The target was a K homology domain-containing protein from an unclassified member of the Methanosarcinales, or possibly one domain of that protein. The site was largely helical and mixed aromatic side chains with charged and polar ones. The binder was a nanobody, numbered here sequentially along its chain rather than by an antibody scheme.

Target sequence: MLRVADVINAIGRGFSPENAFLLLDDESLLFDVISIAHLTPKTLKRIKGRVIGRNGRTRRVIEDVTGVKISVYGKSIGIIGYPHQAIAAHDAIEMLINGSPHSAVYSFLEKKQRAEERFFFADDKRR

Starting nanobody: QVQLVESGGGLVQAGGSLRLSCAASGRTSGISMVGWFRQAPGKERESVAAISNGNGKTHYADSVKGRFTISRDNSKNTVYLQMNSLKPEDTAVYYCAALVELPGRGGSFETYWGQGTQVTVSS

Here is the predicted structure of the unmutated complex.
């Protein structure tokens, strides 16, 4: 029952049925919503543009690094992903909403990728 | 804090198979990556395999490619290492480790280790 409501809400927040139905396939997936309904129409348009980025680049980078699905629709930004993924994506999107340069957001995401590489590829030898 | 419990180790004949499990508990939402590492007596600990919780990307040491497969069951917070075509050289204590992003500190990471499980491959 709750999962069906999440799917309906996700479609209402601009997710394709295909992406929204992921919530039925895996109970561990979260649907998270960042409301931007309190913003003026001008600020709303600007923030949506920042999150999407030129040619969709920013949204694509966040999705590729974190593994989430993002929908920028109406007065909200929706996130579908596992809890760890959703936290990272939410933080990146909040940085954009709060006016951080795109370079800072990409650096944040890149730092995460570098930490993962060090975890596996770093030499365990230390002085 | 994250706790990791390995299981599935044991004694096996060369050419055989084992499946190791790593069950995570605690603050698992911050886990970025889970990996398997091994240490044979008198040798340095080395990476075996890892899987990202984000995009599911996997990494393998060259010595185990094609023989070992890492996988994740996100609903159970459990990572598996399927080890096939085992060789005496695979004998080691196998450790599960988790790379965890610390809350409120984007880009700060800490590694948590399990206790280890012995894998012995006899000829």
């Amino acid at each position: 029952m709750l999962r069906v409501a999440d799917v309906i809400n996700a479609i209402g927040r601009g997710f394709s049925p295909e992406n929204a139905f992921l919530l039925l396939d895996d109970e561990s997936l979260l649907f998270d919503v960042i409301s931007i309904a309190h913003l003026t129409p001008k600020t709303l348009k600007r923030i949506k543009g920042r999150v999407i980025g030129r040619n969709g680049r920013t949204r694509r980078v966040i999705e590729d690094v974190t593994g989430v699905k993002i929908s920028v629709y109406g007065k909200s930004i929706g996130i579908i992903g596992y809890p760890h993924q959703a936290i990272a994506a939410h933080d990146a999107i909040e940085m954009l909403i709060n006016g951080s340069p795109h370079s800072a957001v990409y650096s944040f995401l890149e730092k995460k990728q570098r930490a993962e590489e060090r975890f596996f590829f770093a030499d365990d030898k230390r002085r | 804090q994250v706790q990791l419990v390995e299981s599935g180790g044991g004694l096996v004949q060369a050419g055989g198979s084992l499946r190791l499990s790593c069950a995570a508990s605690g603050r698992t939402s911050g886990i970025s990556m889970v990996g398997w590492f091994r240490q044979a007596p008198g040798k340095e600990r080395e990476s075996v395999a890892a899987i990202s919780n984000g995009n599911g990307k996997t990494h393998y040491a060259d010595s185990v490619k094609g023989r070992f497969t890492i996988s994740r069951d996100n609903s159970k917070n459990t990572v598996y290492l399927q080890m096939n075509s085992l060789k005496p050289e695979d004998t080691a204590v196998y450790y599960c480790a988790a790379l965890v992003e610390l809350p409120g500190r984007g880009g700060s990471f800490e590694t948590y280790w399990g206790q280890g499980t012995q894998v012995t491959v006899s000829s």

At the start, the nanobody's Met33, Phe37, Ala97, Leu99 and Thr111 gathered around the target's Phe119, while its Ser47, Ala50 and His59 met the neighbouring Phe120. Its CDR1 and CDR2 loops formed hydrogen bonds with the target's His84, Gln85, Lys112 and Glu116.

Every structure and every effect on binding described here was computed, not measured. Each variant was built on, and compared with, the best design up to that point, called the template.

## Variant 1: position 35

Glycine 35 to methionine, in CDR1, was predicted to bind far more loosely than the template. Gly35 had only grazed the target's Phe119, and with methionine no reliable pose emerged. Glycine has no side chain, so the likely difficulty was finding room for one.

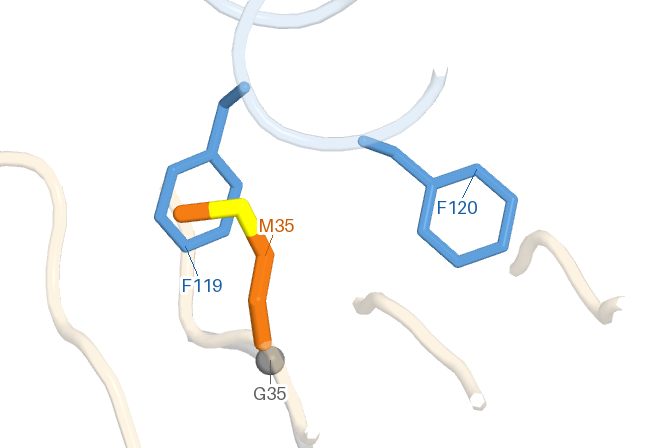
Glycine 35 to methionine, overlaid on the template's pose near Phe119 and Phe120, with the old side chain gray, the new one orange and target residues blue. Each close-up shows one of several predicted models, with close polar atoms joined by dashes; the text counts only contacts that most of the models share.

## Variant 2: positions 29, 32, 34 and 53

With serine 29 to glutamine, serine 32 to aspartate, valine 34 to isoleucine and asparagine 53 to serine, predicted binding stayed about level. Ser32 had hydrogen-bonded to the target's Lys112 and Glu116. Aspartate formed a salt bridge with Lys112 and a hydrogen bond with Gln85, but brought its negative charge close to Glu116. Binder position 53 lost its backbone hydrogen bond to the target's Gln85, and positions 29 and 34 remained marginal. Gains and losses may have cancelled, and the template was kept.

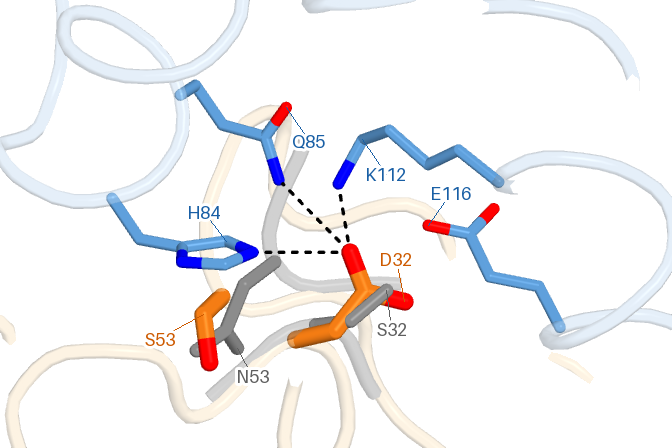
Serine 32 to aspartate and asparagine 53 to serine, with the target's His84, Gln85, Lys112 and Glu116.

## Variant 3: position 35

Following glycine 35 to tyrosine, the modelled complex was much less stable. As with methionine, light contact with the target's Phe119 gave way to an uncertain pose. An aromatic ring might seem a natural partner for phenylalanine, but it probably did not fit here.

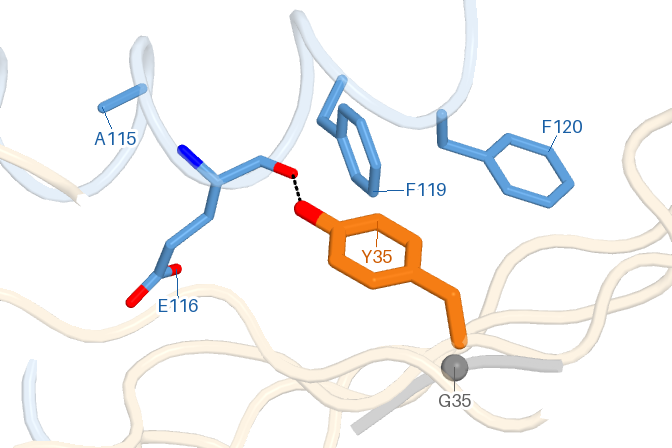
Glycine 35 to tyrosine, with the target's Ala115, Glu116, Phe119 and Phe120.

## Variant 4: position 54

Glycine 54 to serine, in CDR2, came out as probably looser than the template in the prediction. The glycine backbone had hydrogen-bonded to the target's Gln85. Serine lost that bond and merely brushed the target's His84 and Ile87, so its small polar side chain apparently offered nothing in return.

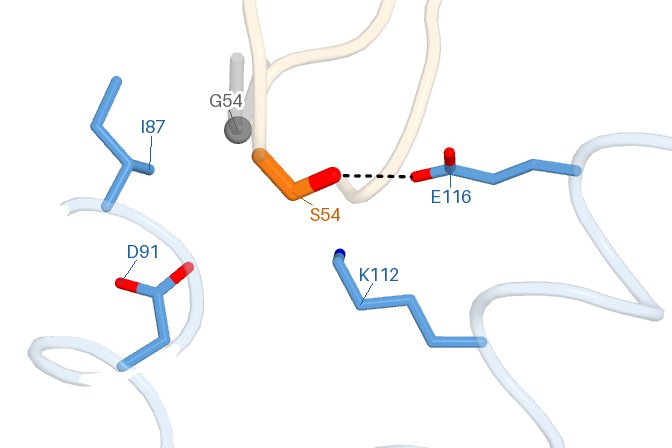
Glycine 54 to serine, with the template overlaid on the new pose near the target's Ile87, Asp91, Lys112 and Glu116.

## Variant 5: positions 30, 50, 54 and 111

With glycine 30 to asparagine, alanine 50 to phenylalanine, glycine 54 to threonine and threonine 111 to isoleucine, predicted binding fell sharply. No dependable pose remained. In the template, Ala50 and Thr111 had rested against the target's Phe120 and Phe119, respectively. Every substitution added bulk, so crowding was plausible, but none could be blamed individually.

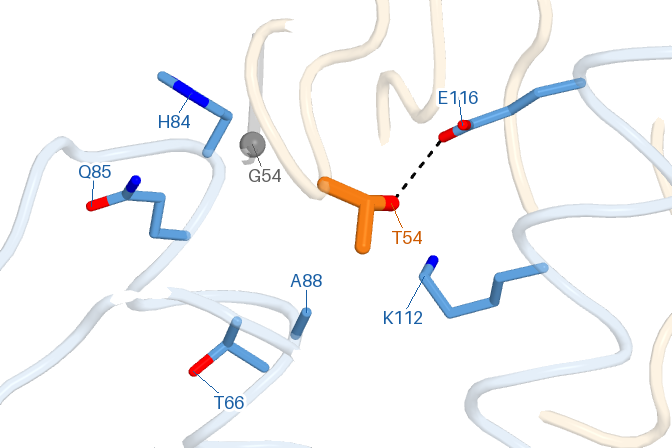
Glycine 54 to threonine, with the target's Thr66, His84, Gln85, Ala88, Lys112 and Glu116.

## Variant 6: position 111

Following threonine 111 to serine, in CDR3, the computed complex was about equally stable. Serine lay against the target's Phe119 just as threonine had, suggesting that the extra methyl group mattered little. The template retained threonine.

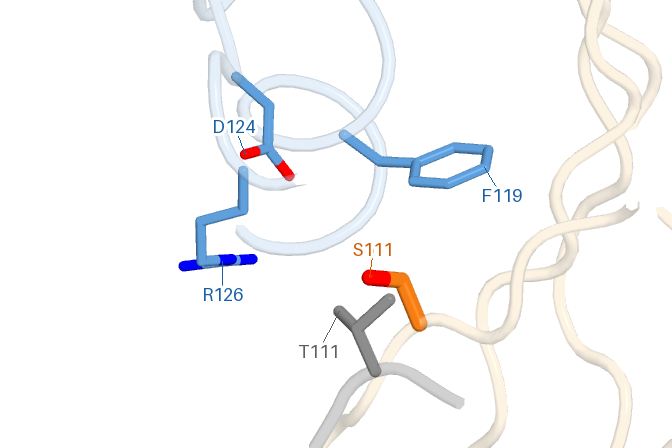
Threonine 111 to serine, with the target's Phe119, Asp124 and Arg126.

## Variant 7: positions 52, 55, 99 and 107

Serine 52 to isoleucine, asparagine 55 to tyrosine, leucine 99 to glutamate and glycine 107 to arginine together gave a far looser predicted complex, with no trustworthy pose. Of the original residues, only Leu99 had made substantial contact, against the target's Ala115, Glu116 and Phe119. Glutamate there would put a negative charge beside both an aromatic ring and another acid. That was a plausible cause, though it was not isolated.

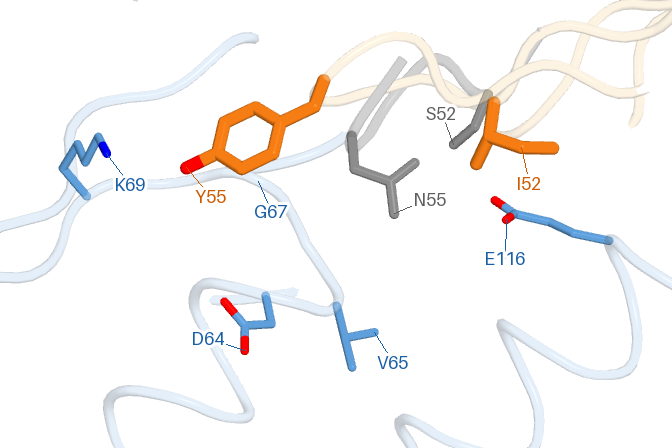
Asparagine 55 to tyrosine and serine 52 to isoleucine, overlaid on the template's pose near the target's Asp64, Val65, Gly67, Lys69 and Glu116.

## Variant 8: positions 50, 53, 54 and 98

With alanine 50 to phenylalanine, asparagine 53 to serine, glycine 54 to asparagine and alanine 98 to glycine, expected binding dropped steeply, and the nanobody could not be placed reliably. The changes affected both residues whose backbones had bonded to the target's Gln85, and again put a large ring where alanine had met the target's Phe120. Either might have contributed.

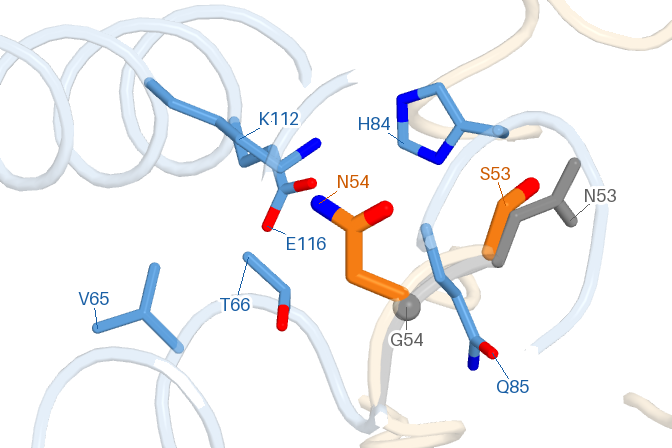
Glycine 54 to asparagine and asparagine 53 to serine, overlaid on the template's pose near the target's Val65, Thr66, His84, Gln85, Lys112 and Glu116.

## Variant 9: position 33

Following methionine 33 to alanine, in CDR1, the modelled complex was more stable. Alanine preserved methionine's contacts with the target's Glu116 and Phe119, and the binder's Ala50 now reached Phe119 too. Removing a long, flexible side chain may have let the ring settle closer to the nanobody. This variant became the template.

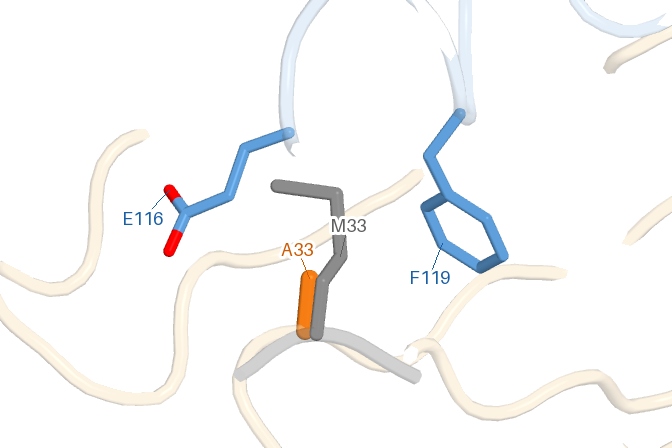
Methionine 33 to alanine, with the target's Glu116 and Phe119.

## Variant 10: position 99

Leucine 99 to isoleucine, in CDR3, was predicted to be looser than the new template. Isoleucine still met the target's Ala115 and Phe119 but lost leucine's contact with Glu116. The two are isomers, so shape was the likely cause: isoleucine branches closer to the backbone and fills space differently.

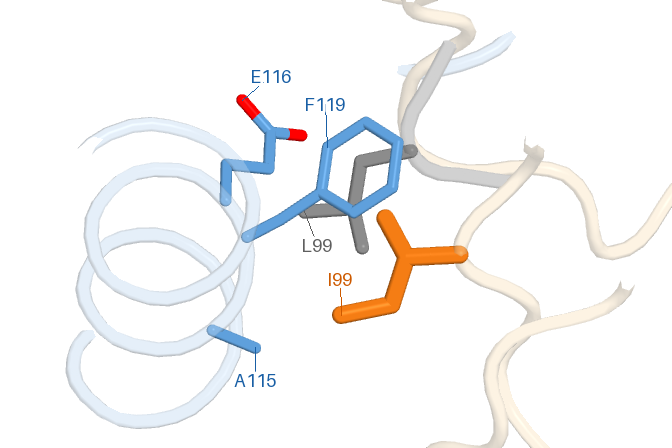
Leucine 99 to isoleucine, with the target's Ala115, Glu116 and Phe119.

## Variant 11: positions 34, 35, 98 and 106

With valine 34 to threonine, glycine 35 to arginine, alanine 98 to valine and glycine 106 to tryptophan, predicted binding went down. Arg35 hydrogen-bonded to the backbone of the target's Phe119 and lay against Phe119, Phe120 and Ala122, while the binder's Trp106 reached the target's Phe108. However, the pose shifted. The binder's Ser32 and Ala33 lost their contacts with the target's Glu116, its Phe37 left Phe119, and its Glu101 approached the like-charged Asp91 of the target. The new contacts apparently did not repay those losses.

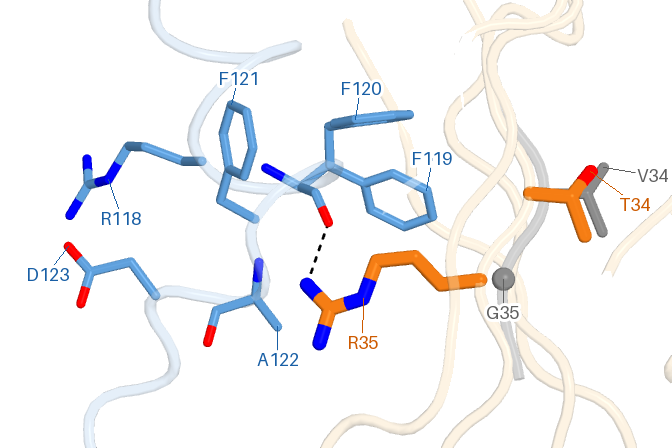
Glycine 35 to arginine and valine 34 to threonine, with the template overlaid on the new pose near the target's Arg118 through Asp123.

## Variant 12: position 50

Following alanine 50 to tyrosine, in CDR2, the computed complex was less stable. Alanine had touched both Phe119 and Phe120 of the target, whereas tyrosine kept Phe120 but exchanged Phe119 for Glu116. A small side chain seemed to suit the space beside the two rings, consistent with the earlier variants carrying phenylalanine here.

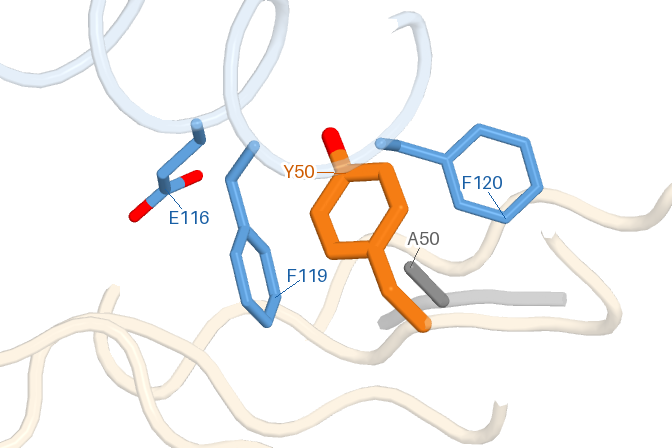
Alanine 50 to tyrosine, with the target's Glu116, Phe119 and Phe120.

## Variant 13: positions 29, 50, 99 and 101

Serine 29 to arginine, alanine 50 to isoleucine, leucine 99 to serine and glutamate 101 to lysine were together predicted to bind far more loosely, and yielded no credible pose. Glu101 had formed a salt bridge with the target's Lys112, which a lysine would repel. The variant also enlarged Ala50 and shortened Leu99, both neighbours of the target's Phe119, so several causes were possible.

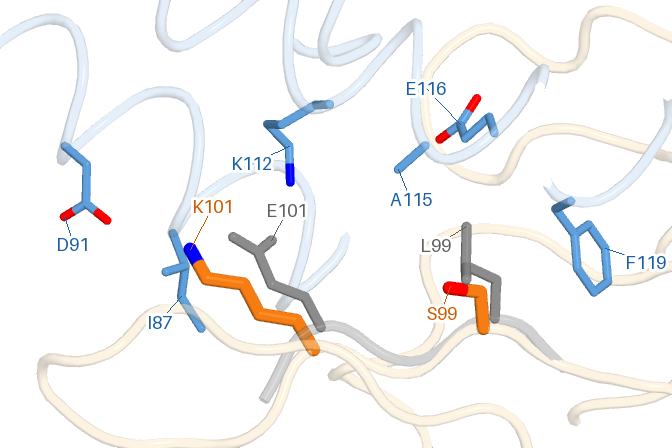
Leucine 99 to serine and glutamate 101 to lysine, overlaid on the template's pose near the target's Ile87, Asp91, Lys112, Ala115, Glu116 and Phe119.

## Variant 14: position 98

With alanine 98 to phenylalanine, in CDR3, expected binding decreased. Both residues made only glancing contact with the target's Phe119, so the contacts did not explain the loss.

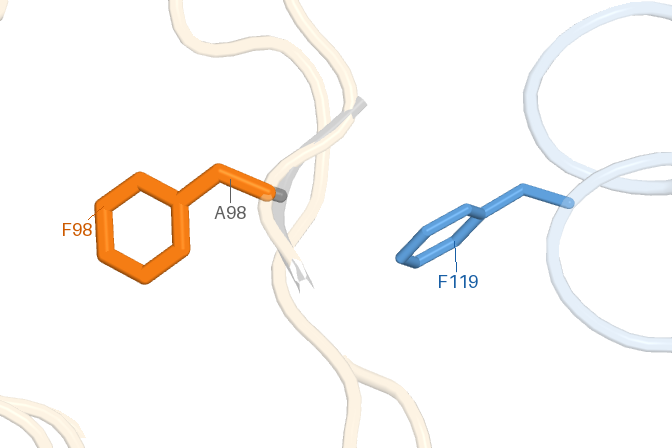
Alanine 98 to phenylalanine, with the target's Phe119.

## Variant 15: position 54

Following glycine 54 to leucine, the modelled complex was more stable. Leucine kept the backbone hydrogen bond to the target's Gln85 and nestled against Thr66, His84, Gln85 and Lys112, although the binder's Asn53 lost its own bond to Gln85. Polar residues also present carbon surfaces, and leucine probably covered these in a way serine could not. This variant became the template.

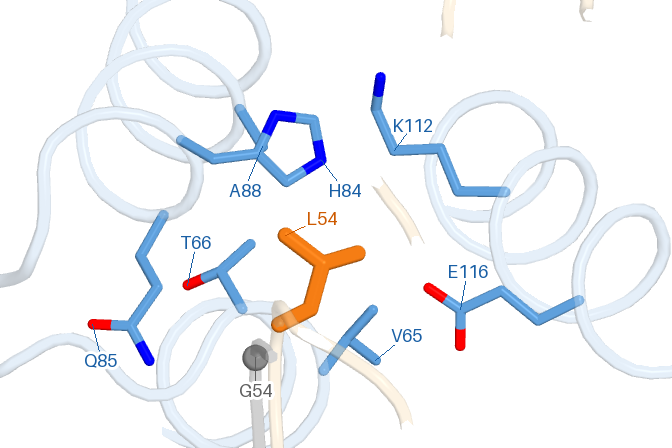
Glycine 54 to leucine, with the target's Val65, Thr66, His84, Gln85, Ala88, Lys112 and Glu116.

## Variant 16: position 107

Glycine 107 to leucine, in CDR3, was probably indistinguishable from the template in predicted binding. Where glycine had skimmed the target's Lys111, leucine lay against Phe108, Lys111 and Lys112. The binder's Phe109 lost its contact with Lys112, however, so one contact may simply have replaced another. The template was unchanged.

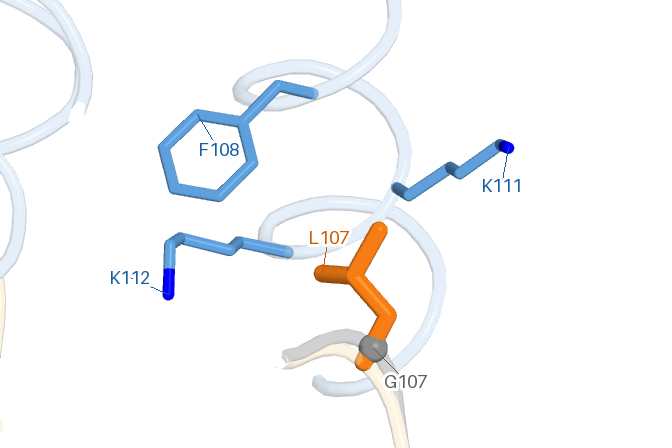
Glycine 107 to leucine, with the target's Phe108, Lys111 and Lys112.

## Variant 17: positions 29, 34, 107 and 109

With serine 29 to phenylalanine, valine 34 to threonine, glycine 107 to leucine and phenylalanine 109 to tyrosine, predicted binding went up. Leu107 again met the target's Phe108, Lys111 and Lys112, while Tyr109 kept contact with the target's Ala115 but not Lys112. Phe29 lost serine's backbone hydrogen bond to the target's His84, and Thr34 stayed peripheral. Since Leu107 alone had made little difference, the contacts did not clearly explain the gain. All four substitutions were carried forward.

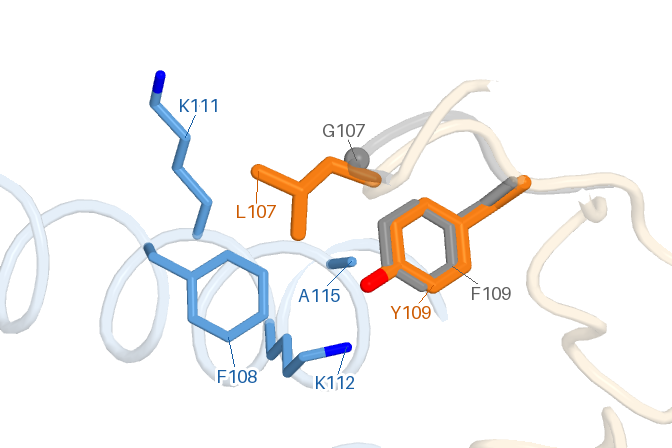
Phenylalanine 109 to tyrosine and glycine 107 to leucine, with the target's Phe108, Lys111, Lys112 and Ala115.

## The resulting design and its interface

Variant 17 was the best design overall, with a confidently modelled interface and predicted binding far better than at the start. It carried Phe29, Ala33, Thr34, Leu54, Leu107 and Tyr109.

Final nanobody: QVQLVESGGGLVQAGGSLRLSCAASGRTFGISATGWFRQAPGKERESVAAISNLNGKTHYADSVKGRFTISRDNSKNTVYLQMNSLKPEDTAVYYCAALVELPGRGLSYETYWGQGTQVTVSS

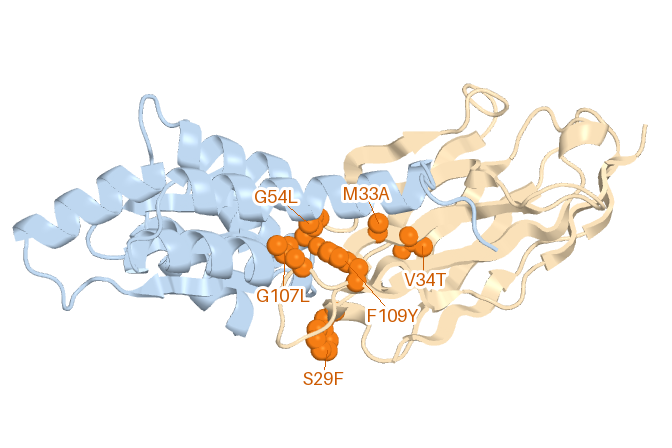
The final complex, with the target pale blue, the nanobody pale orange and side chains that differ from the start as orange spheres.

The predictions favored a close fit around the target's Phe119 and Phe120, with small binder residues beside the rings: alanine at 33 and 50, and glycine at 35. Leucine suited binder position 99 better than isoleucine, while 111 accepted threonine or serine. The binder's Phe37, Ser47, His59 and Ala97 completed this surface.

Nearby, the predictions favored leucine at binder position 54, against the target's Thr66, His84, Gln85 and Lys112. The best design also paired its Ser32 and Ser52 with the target's Glu116, and its Glu101 with Lys112, although none of these pairings was tested alone. Changes to avoid were bulk at binder positions 35, 50 and 98, serine at 54 and, less certainly, a polar residue at 99 or a positive charge at 101.